Student: The target is the Retrotransposon gag domain-containing protein from Fasciola hepatica, possibly just one domain of it.
Target sequence: MRLGQSANKPTPVSLPVPDKFDIGDNFDMWEARVRPYFELREPGHRRYTLLSLLGQDAFTLVHQEIPEGKVSEEAFSILRKILTPQKTMSELRDEFRYRTQKSGEGVRQYSVELEKIARQALVGYDPLMREMLTLHRFIDGVNSAAV
Starting antibody, VH and VL: VH: QVQLVQSGAEVKKPGSSVKVSCKASGGSNSRAPTSWVRQAPGQGLEWMGWIVIFLGTANYAQKFQGRVIITADESSNTAYMELNSLKSEDTAVYYCAKDMTDKDSGRAYSSGQALDIWGQGTMVTVSS VL: DIVLTQTPLSLPVSLGDQASISCRSSQSLDESGGYYSFHWYLQKPGQSPKLLIYKVSNRASGVPDRFSGSGSGTDFTLKISRVEAEDLGVYFCSQVSDKFPTTFGAGTKLELK

Modelled complex:
Amino acid sequence: MRLGQSANKPTPVSLPVPDKFDIGDNFDMWEARVRPYFELREPGHRRYTLLSLLGQDAFTLVHQEIPEGKVSEEAFSILRKILTPQKTMSELRDEFRYRTQKSGEGVRQYSVELEKIARQALVGYDPLMREMLTLHRFIDGVNSAAV
Amino acid sequence: QVQLVQSGAEVKKPGSSVKVSCKASGGSNSRAPTSWVRQAPGQGLEWMGWIVIFLGTANYAQKFQGRVIITADESSNTAYMELNSLKSEDTAVYYCAKDMTDKDSGRAYSSGQALDIWGQGTMVTVSS
Amino acid sequence: DIVLTQTPLSLPVSLGDQASISCRSSQSLDESGGYYSFHWYLQKPGQSPKLLIYKVSNRASGVPDRFSGSGSGTDFTLKISRVEAEDLGVYFCSQVSDKFPTTFGAGTKLELK
């Protein structure tokens, strides 16, 4: 005997499946589409629902920050803080592109500071690609400071 | 729907230079590396290097180091490959190509480039 | 540099035949102690190369399931279960790694008998 909810049920509200969120997308637009979908879910399934609607890069940034178990609408505040940084991607790119070794800055200190910038500016690159891009910037930036 | 359109064929003399352009269209793709690959007549494929247009960072095959300059114009989403001190052995079709396989939205960030989008190729003939 | 050796260099077939193309690397890609990727491309006469198989065994968008890729270490294989006219052309293998420059095999021409 089947215990499923499928037999003789009323017509459900059919919502389009929202697109996944990727870094750089409009969070407000995505949230507006996801909230109705999220609100139809039982609280115990809401975490899974949110995480399934994130692209790989976004998922990697946030999955450990959303508590296990039941989650509330506060999850959107957490997602917003992590997925929409204060600086635009163009601003982060420029910060990375133009960061040379400063007057009085040691080579080791420059390396550490450049890595901090790279963590945000190069989000979405795999680790080997990020390492190579950072090294190129570092080599160019140390040489420029020698002037 | 990313598309790569290259500049037209060129005939050059030995010792001169050539600059081939590769304009990308069809959405956000400047963060994905743009590679340059050449193919001499009747020969196989030879990787020359790549550039990340978003950053302006280029990487070169050692064989071409010092002869190739790969640059970009982010505002037009265009990559350029300039090959200097041309020899007859540089006669080839020059391709640009991108890896757009890794991202749902077409943003490819992988170091393991699978070149799924290719330009039409630019024939460069070097003759004395 | 990693040398990729393709065999055969020419593969005459009849339509409907099964075809198999081998690519052997000069060093084990698994044992080089780094990241690598392995890909197959098809170039039809007068056209740009087209990605066929990426990361050893994944078919690119629009590639029929009669194409399959396999392999590891030094030995990689592309198989076509039933050759069609649109499959004719030159097949190239390629490797990309964090330790070595990208290289391509010399190509295998799939042609009618």
Structures and binding effects alike are computed, not measured: each verdict reflects how a structure prediction model scored the interface.
With each chain numbered sequentially, what does the VH mutant Thr57Ile/Gly106Glu/Arg107Tyr do, with one mutation in CDR-H2 and two in CDR-H3?

Tutor: It is predicted to be advantageous, and it becomes the parent sequence. Arg107 only grazes the target's Asp22, whereas Tyr107 lies against the target's Tyr125, Asp126 and Pro127. Ile57 keeps Thr57's neighbours, the target's Leu133 and His136, and residue 106 has no steady contact before or after. An aromatic ring probably suits the Tyr125 to Pro127 stretch, though the three mutations arrive together.

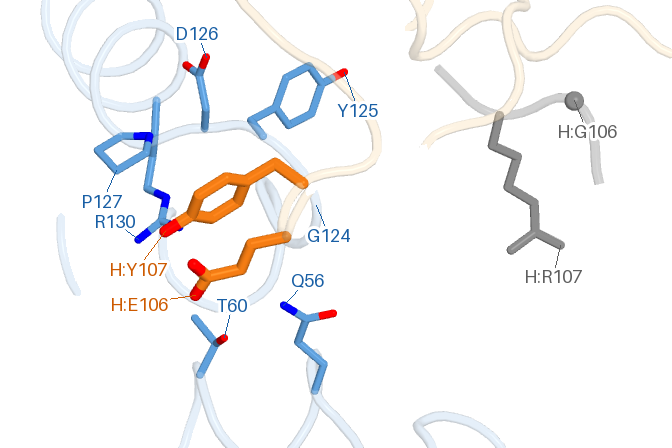
VH Arg107Tyr and Gly106Glu near the target's Gly124, Tyr125, Asp126 and Pro127, with old side chains gray, new ones orange and target residues blue. Here and below, any dashes link polar atoms that lie close in one sampled model; the discussion ignores those that don't recur across predictions.

Student: Staying in CDR-H3, what about VH Ser105Asp/Tyr109Leu?

Tutor: Predicted affinity falls sharply, so the parent sequence stands. In the parent, Tyr109 packs against the target's Gly124 and Tyr125, and its backbone hydrogen-bonds with the backbones of Gly124 and Asp126. Ser105 has no steady contact. The mutant's modelled pose is too uncertain to read new contacts from. Leucine lacks tyrosine's ring and hydroxyl, which may matter here, but the pair is not separated.

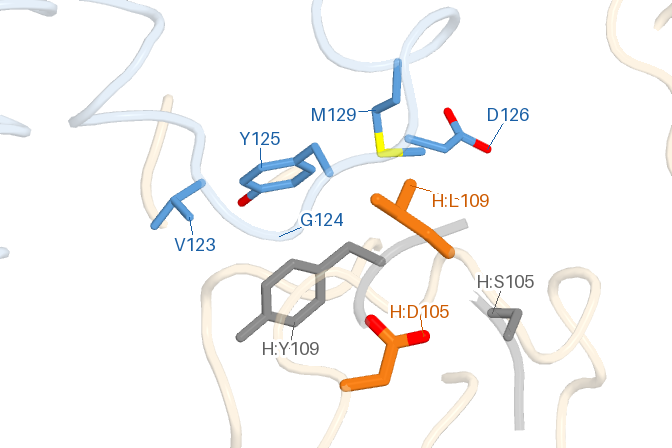
VH Tyr109Leu and Ser105Asp, laid onto the earlier design's pose, near the target's Gly124, Tyr125 and Asp126.

Student: What if CDR-H2 takes Leu55Val in VH while CDR-L3 takes Lys99Leu in VL?

Tutor: This mutant is expected to be a stronger binder, and it replaces the parent sequence. Leu55 sits on the target's Leu122 and Leu133; Val55 instead meets Phe96 and Arg97, while the neighbouring VH Val52 now reaches Leu133. VL residue 99 touches nothing steadily in either version. Some contacts vanish too, including Arg31's with the target's Met89. The smaller valine may simply fit better beside Phe96.

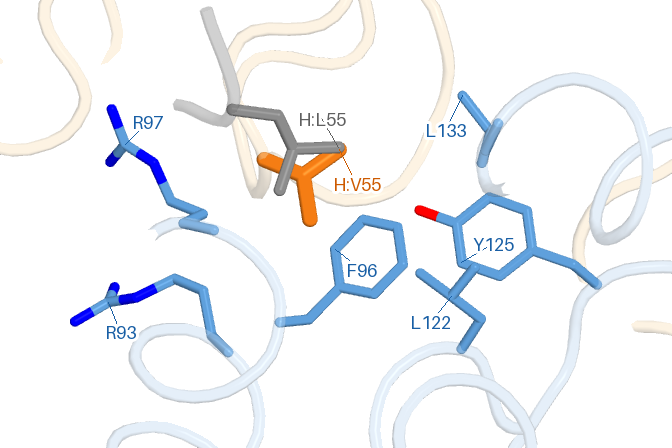
VH Leu55Val near the target's Phe96, Arg97, Leu122 and Leu133.

Student: And a mutant spread over three loops: VH Arg31His in CDR-H1, VH Phe54Tyr in CDR-H2 and VL Asp98Phe in CDR-L3?

Tutor: It is predicted to be tolerated, with no real change, so the parent sequence is kept. Arg31's side chain hydrogen-bonds to the backbones of the target's Ala121 and Val123; His31 loses both but still packs on Tyr125. Tyr54 gives up Met89, keeps Arg93, and gains Leu122 plus a side-chain hydrogen bond to Ala121's backbone. VL residue 98 shifts from Leu128 to Glu131 and Met132. Gains and losses plausibly cancel.

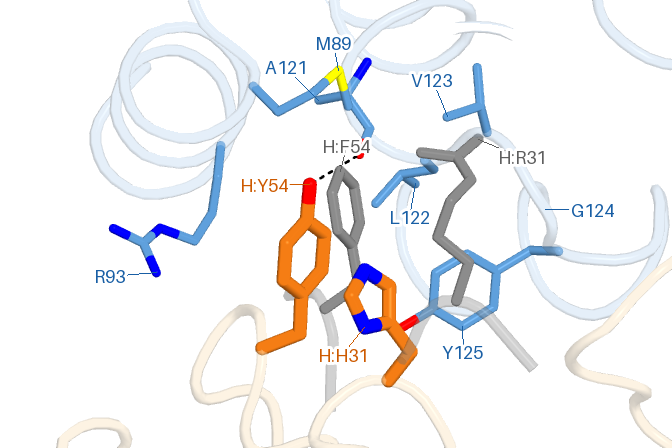
VH Phe54Tyr and Arg31His near the target's Met89, Arg93, Ala121, Val123 and Tyr125.

Student: How does VH Tyr107Asn/Tyr109His in CDR-H3 fare?

Tutor: This one is predicted to be harmful; the parent sequence is unchanged. Tyr107's packing on the target's Tyr125, Asp126 and Pro127 shrinks to a light touch on Gly124 from Asn107. His109 merely brushes Asp126 and Met129, without Tyr109's backbone pairing or its packing on Tyr125. Both replacements are smaller and more polar than tyrosine, which probably leaves Tyr125 poorly covered.

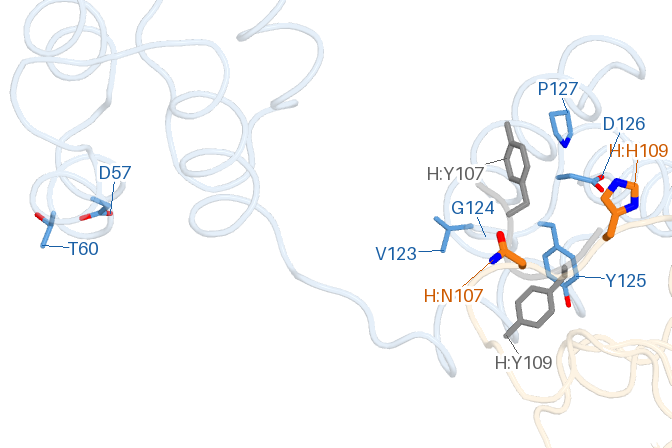
VH Tyr109His and Tyr107Asn near the target's Gly124, Tyr125, Asp126 and Pro127.

Student: What happens with three CDR-H2 mutations in VH, Trp50Phe/Val52Leu/Phe54Tyr?

Tutor: Predicted affinity falls, and the parent sequence stays in place. Trp50 covers the target's Met129, Met132 and Leu133, but Phe50 holds only Met132. Leu52 keeps Leu133 and adds Tyr125, while Tyr54 trades Met89 for a hydrogen bond to Ala121's backbone. VH Pro33 also loses Met129. Phenylalanine's smaller ring likely covers less of this greasy patch, though the mutant cannot prove that position 50 is to blame.

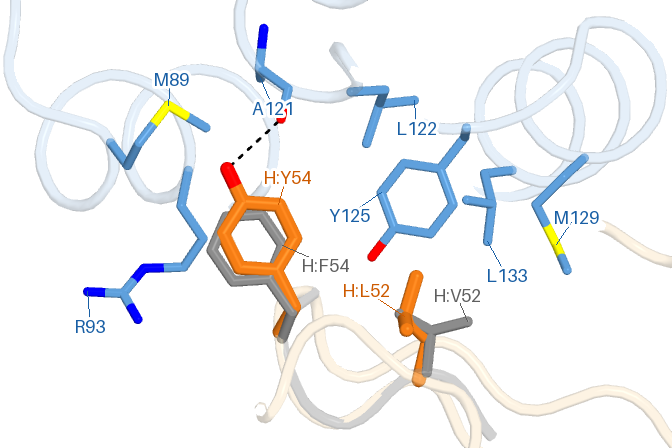
VH Phe54Tyr and Val52Leu near the target's Met89, Arg93, Ala121, Tyr125 and Leu133.

Student: What about VH Arg31Met/Tyr107Leu, one mutation in CDR-H1 and one in CDR-H3?

Tutor: The mutant is expected to be a weaker binder, so the parent sequence holds. Met31 still packs on the target's Tyr125 and keeps a backbone hydrogen bond to it, but the side-chain hydrogen bonds to Ala121 and Val123 are gone. Leu107 retains Asp126 alone, losing Tyr125 and Pro127. Methionine's side chain has no polar hydrogen to offer, and that could contribute alongside the lost ring at 107.

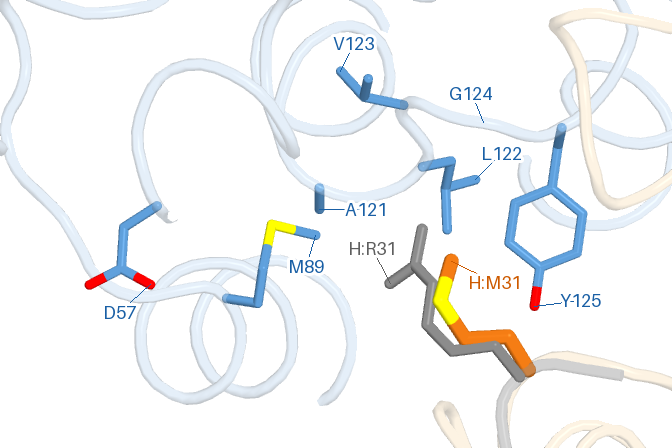
VH Arg31Met near the target's Met89, Ala121, Val123 and Tyr125.

Student: Does VH accept Val55Ser in CDR-H2 together with Tyr109Phe/Ser110Glu in CDR-H3?

Tutor: It is predicted to be severely damaging, and the parent sequence remains. Val55 packs on the target's Phe96 and Arg97, Tyr109 on Gly124 and Tyr125, and Ser110 grazes Asp126 and Met129. No reliable arrangement emerges for the mutant, so its contacts stay unknown. Glu110 would put a negative charge near the target's Asp126, a possible source of repulsion, but any of the three could be responsible.

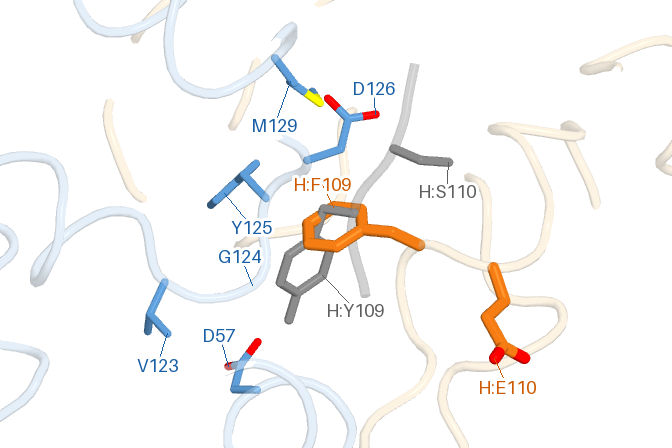
VH Tyr109Phe and Ser110Glu, laid onto the earlier design's pose, near the target's Gly124, Tyr125, Asp126 and Met129.

Student: Next, VH Asn59Trp/Ser105Asp/Tyr107Phe, touching CDR-H2 and CDR-H3?

Tutor: This is predicted to be harmless, neither gaining nor losing noticeably, and the parent sequence carries on. Phe107 keeps the target's Tyr125, Asp126 and Pro127 and also meets Gly124. Trp59 moves from His136 to Met132, and Trp50 lets go of Leu133. Asp105, like Ser105, makes no steady contact. The ring at 107 seems to matter more than its hydroxyl.

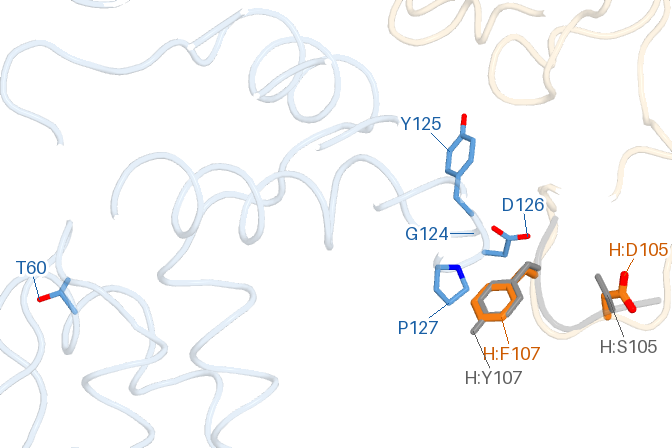
VH Tyr107Phe and Ser105Asp near the target's Gly124, Tyr125, Asp126 and Pro127.

Student: Consider VH Gly56Asp/Ser111Trp, in CDR-H2 and CDR-H3, with VL Pro101Thr in CDR-L3.

Tutor: Predicted affinity rises, and this mutant is the new parent sequence. Gly56 touches nothing steadily, while Asp56 forms a salt bridge with the target's Arg97. Trp111 keeps Ser111's backbone hydrogen bond to Asp126 and adds packing on Leu128. VL residue 101 stays out of contact. Opposite charges at 56 and a large hydrophobic surface at 111 both fit the gain, but their shares are unknown.

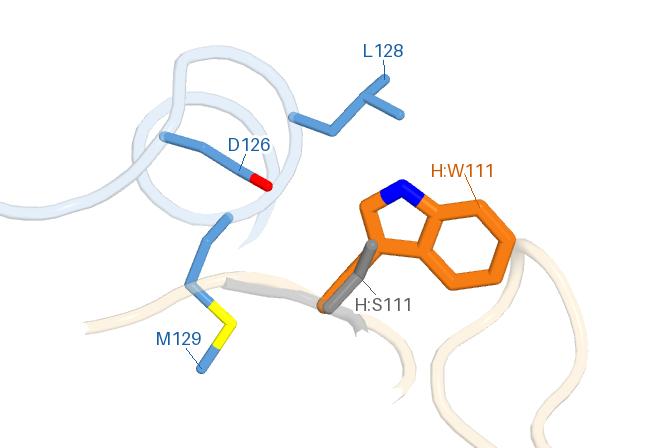
VH Ser111Trp near the target's Asp126, Leu128 and Met129.

Student: What does VH Phe54Thr/Ile57Asn/Ala108Thr do, with two mutations in CDR-H2 and one in CDR-H3?

Tutor: It is expected to be a far weaker binder; the parent sequence stays. Phe54 packs on the target's Met89 and Arg93, Ile57 on Phe96, Leu133 and His136, and Ala108 pairs backbone to backbone with Gly124. The mutant's placement is too doubtful to show what replaces them. Swapping two hydrophobic side chains for polar ones probably weakens the CDR-H2 contact.

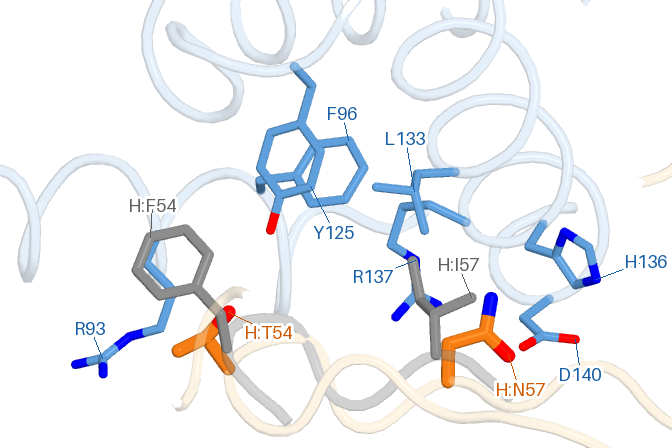
VH Ile57Asn and Phe54Thr, laid onto the earlier design's pose, near the target's Arg93, Phe96, Leu133 and His136.

Student: And VH Ala108Pro in CDR-H3 with VL Phe100Leu in CDR-L3?

Tutor: The pair is predicted to be tolerated, level with the parent sequence, which is retained. VL Leu100 holds the same target residues as Phe100: Leu128, Met129 and Met132. Pro108 packs on Gly124 but loses the backbone pairing there. Elsewhere Trp50 gains Met129 while Pro33 loses it. Leucine is apparently hydrophobic enough for this spot.

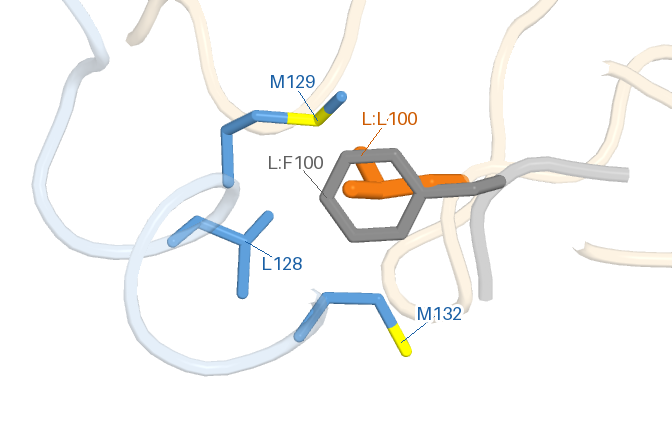
VL Phe100Leu near the target's Leu128, Met129 and Met132.

Student: How about VH Pro33Ala in CDR-H1 plus Val52Trp/Ile57Val in CDR-H2?

Tutor: Predicted affinity drops steeply, leaving the parent sequence as it is. Pro33 packs on the target's Met129, Val52 on Leu133, and Ile57 on Phe96, Leu133 and His136. The model gives no dependable pose for the mutant. Tryptophan is much bulkier than valine and may not fit at 52, but the contacts cannot settle which mutation does the harm.

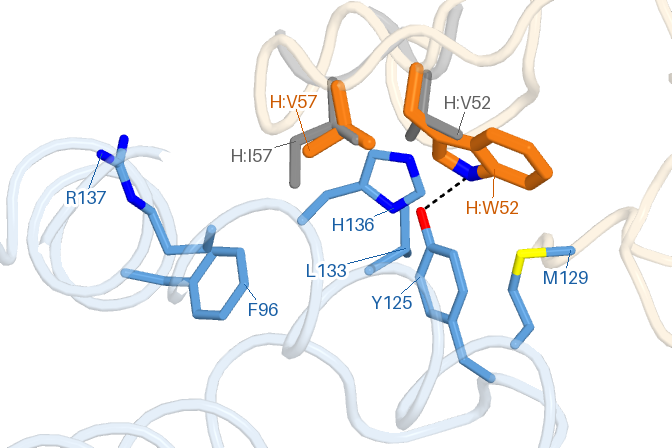
VH Ile57Val and Val52Trp near the target's Phe96, Met129, Leu133 and His136.

Student: What of VH Phe54Leu/Ala58Arg, both in CDR-H2?

Tutor: This mutant is predicted to be damaging, and the parent sequence persists. Leu54 keeps the target's Arg93 and gains a backbone hydrogen bond to Arg97, but misses Met89. Ala58's backbone hydrogen bond to His136 gives way to a faint touch from Arg58. Asp56 also loses its salt bridge with Arg97, a lost charge pairing that probably costs something.

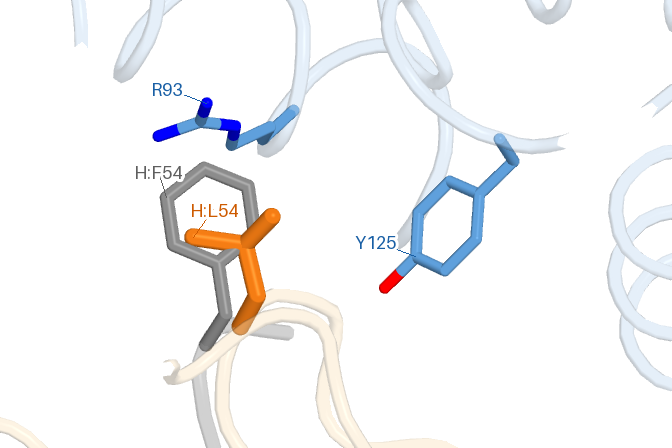
VH Phe54Leu near the target's Arg93 and Tyr125, with the old binder laid onto the new pose.

Student: Then VH Phe54Tyr/Asn59Gly/Ala108Pro, across CDR-H2 and CDR-H3?

Tutor: Predicted affinity stays about where it was, and the parent sequence is kept. Tyr54 swaps the target's Met89 for a side-chain hydrogen bond to Ala121's backbone and still packs on Arg93. Gly59 barely meets His136, but Trp50 now packs there. Pro108 again rests on Gly124 without the backbone pairing, and Trp111 adds Met129. New contacts seem to make up for the missing ones.

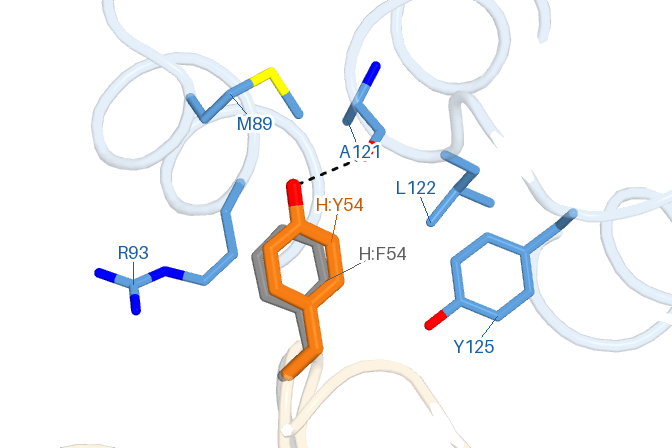
VH Phe54Tyr near the target's Met89, Arg93, Ala121 and Leu122.

Student: What about VH Ile57Leu/Tyr107Leu, in CDR-H2 and CDR-H3, with VL Phe100Ile in CDR-L3?

Tutor: It is predicted to be strongly harmful, so the parent sequence is not replaced. Leu57 keeps the target's Leu133 and His136 but drops Phe96. Leu107 falls from four target residues to a slight touch on Gly124. VL Ile100 keeps Met132 and gains His136, but loses Leu128 and Met129. Losing the ring at 107 is a likely contributor, though not an isolated one.

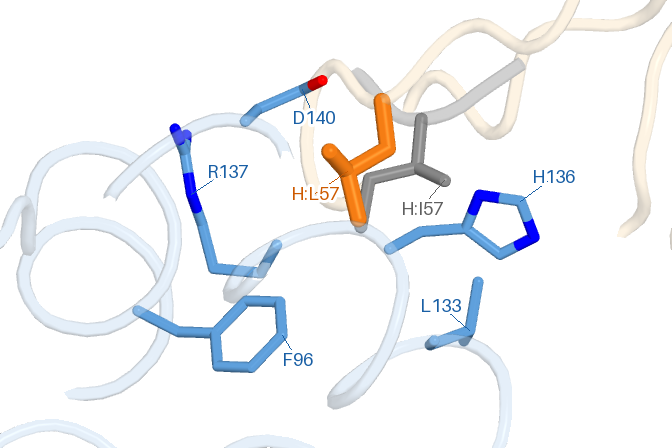
VH Ile57Leu near the target's Phe96, Leu133, His136 and Arg137.

Student: So which sequence is the overall best?

Tutor: It is the Gly56Asp/Ser111Trp mutant with VL Pro101Thr, which also carries the mutations kept earlier. It is predicted to be a far stronger binder than the starting antibody.
Final antibody, VH and VL: VH: QVQLVQSGAEVKKPGSSVKVSCKASGGSNSRAPTSWVRQAPGQGLEWMGWIVIFVDIANYAQKFQGRVIITADESSNTAYMELNSLKSEDTAVYYCAKDMTDKDSEYAYSWGQALDIWGQGTMVTVSS VL: DIVLTQTPLSLPVSLGDQASISCRSSQSLDESGGYYSFHWYLQKPGQSPKLLIYKVSNRASGVPDRFSGSGSGTDFTLKISRVEAEDLGVYFCSQVSDLFTTTFGAGTKLELK

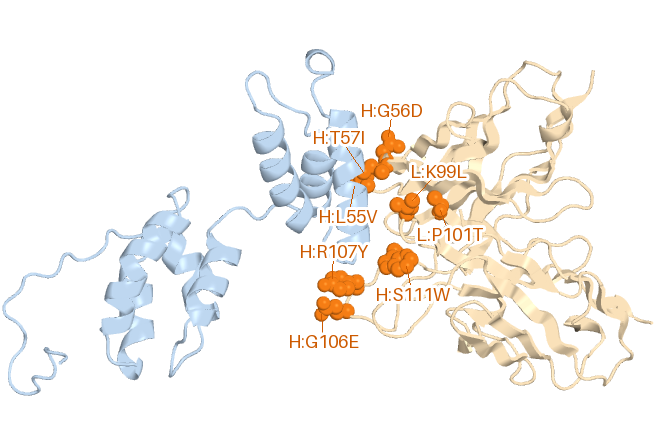
The whole final complex, with the target pale blue, the binder pale orange and the side chains that differ from the start as orange spheres.

Student: What does this target want from a binder?

Tutor: The predictions favor aromatic side chains in CDR-H3 against the target's Gly124 to Pro127. Tyr or Phe works at VH 107, while Asn and Leu appear only in weaker mutants. Tyr109 is best left alone, since Leu, His and Phe all accompany losses, though never by themselves. Trp111 and a hydrophobic VL residue 100, Phe or Leu, suit Leu128.

In CDR-H2, they favor Phe or Tyr at 54 beside Arg93, Trp50 over the Met132 and Leu133 patch, and compact hydrophobic Val55 and Ile57 near Phe96. Polar replacements at 55 and 57 coincide with large losses, but so do Val57 and Leu57, so that position's exact needs remain unresolved. Acidic residues suit the target's arginines: Asp56 pairs with Arg97, and framework Glu74 with Arg93.

Arg31 usefully hydrogen-bonds to the target's backbone, although His31 is tolerated in one combination. Positions 59 and 108 look more forgiving. The mutations to be wary of are Arg58, a bulky Trp52 and an acidic residue at 110 near Asp126, each seen only in combination.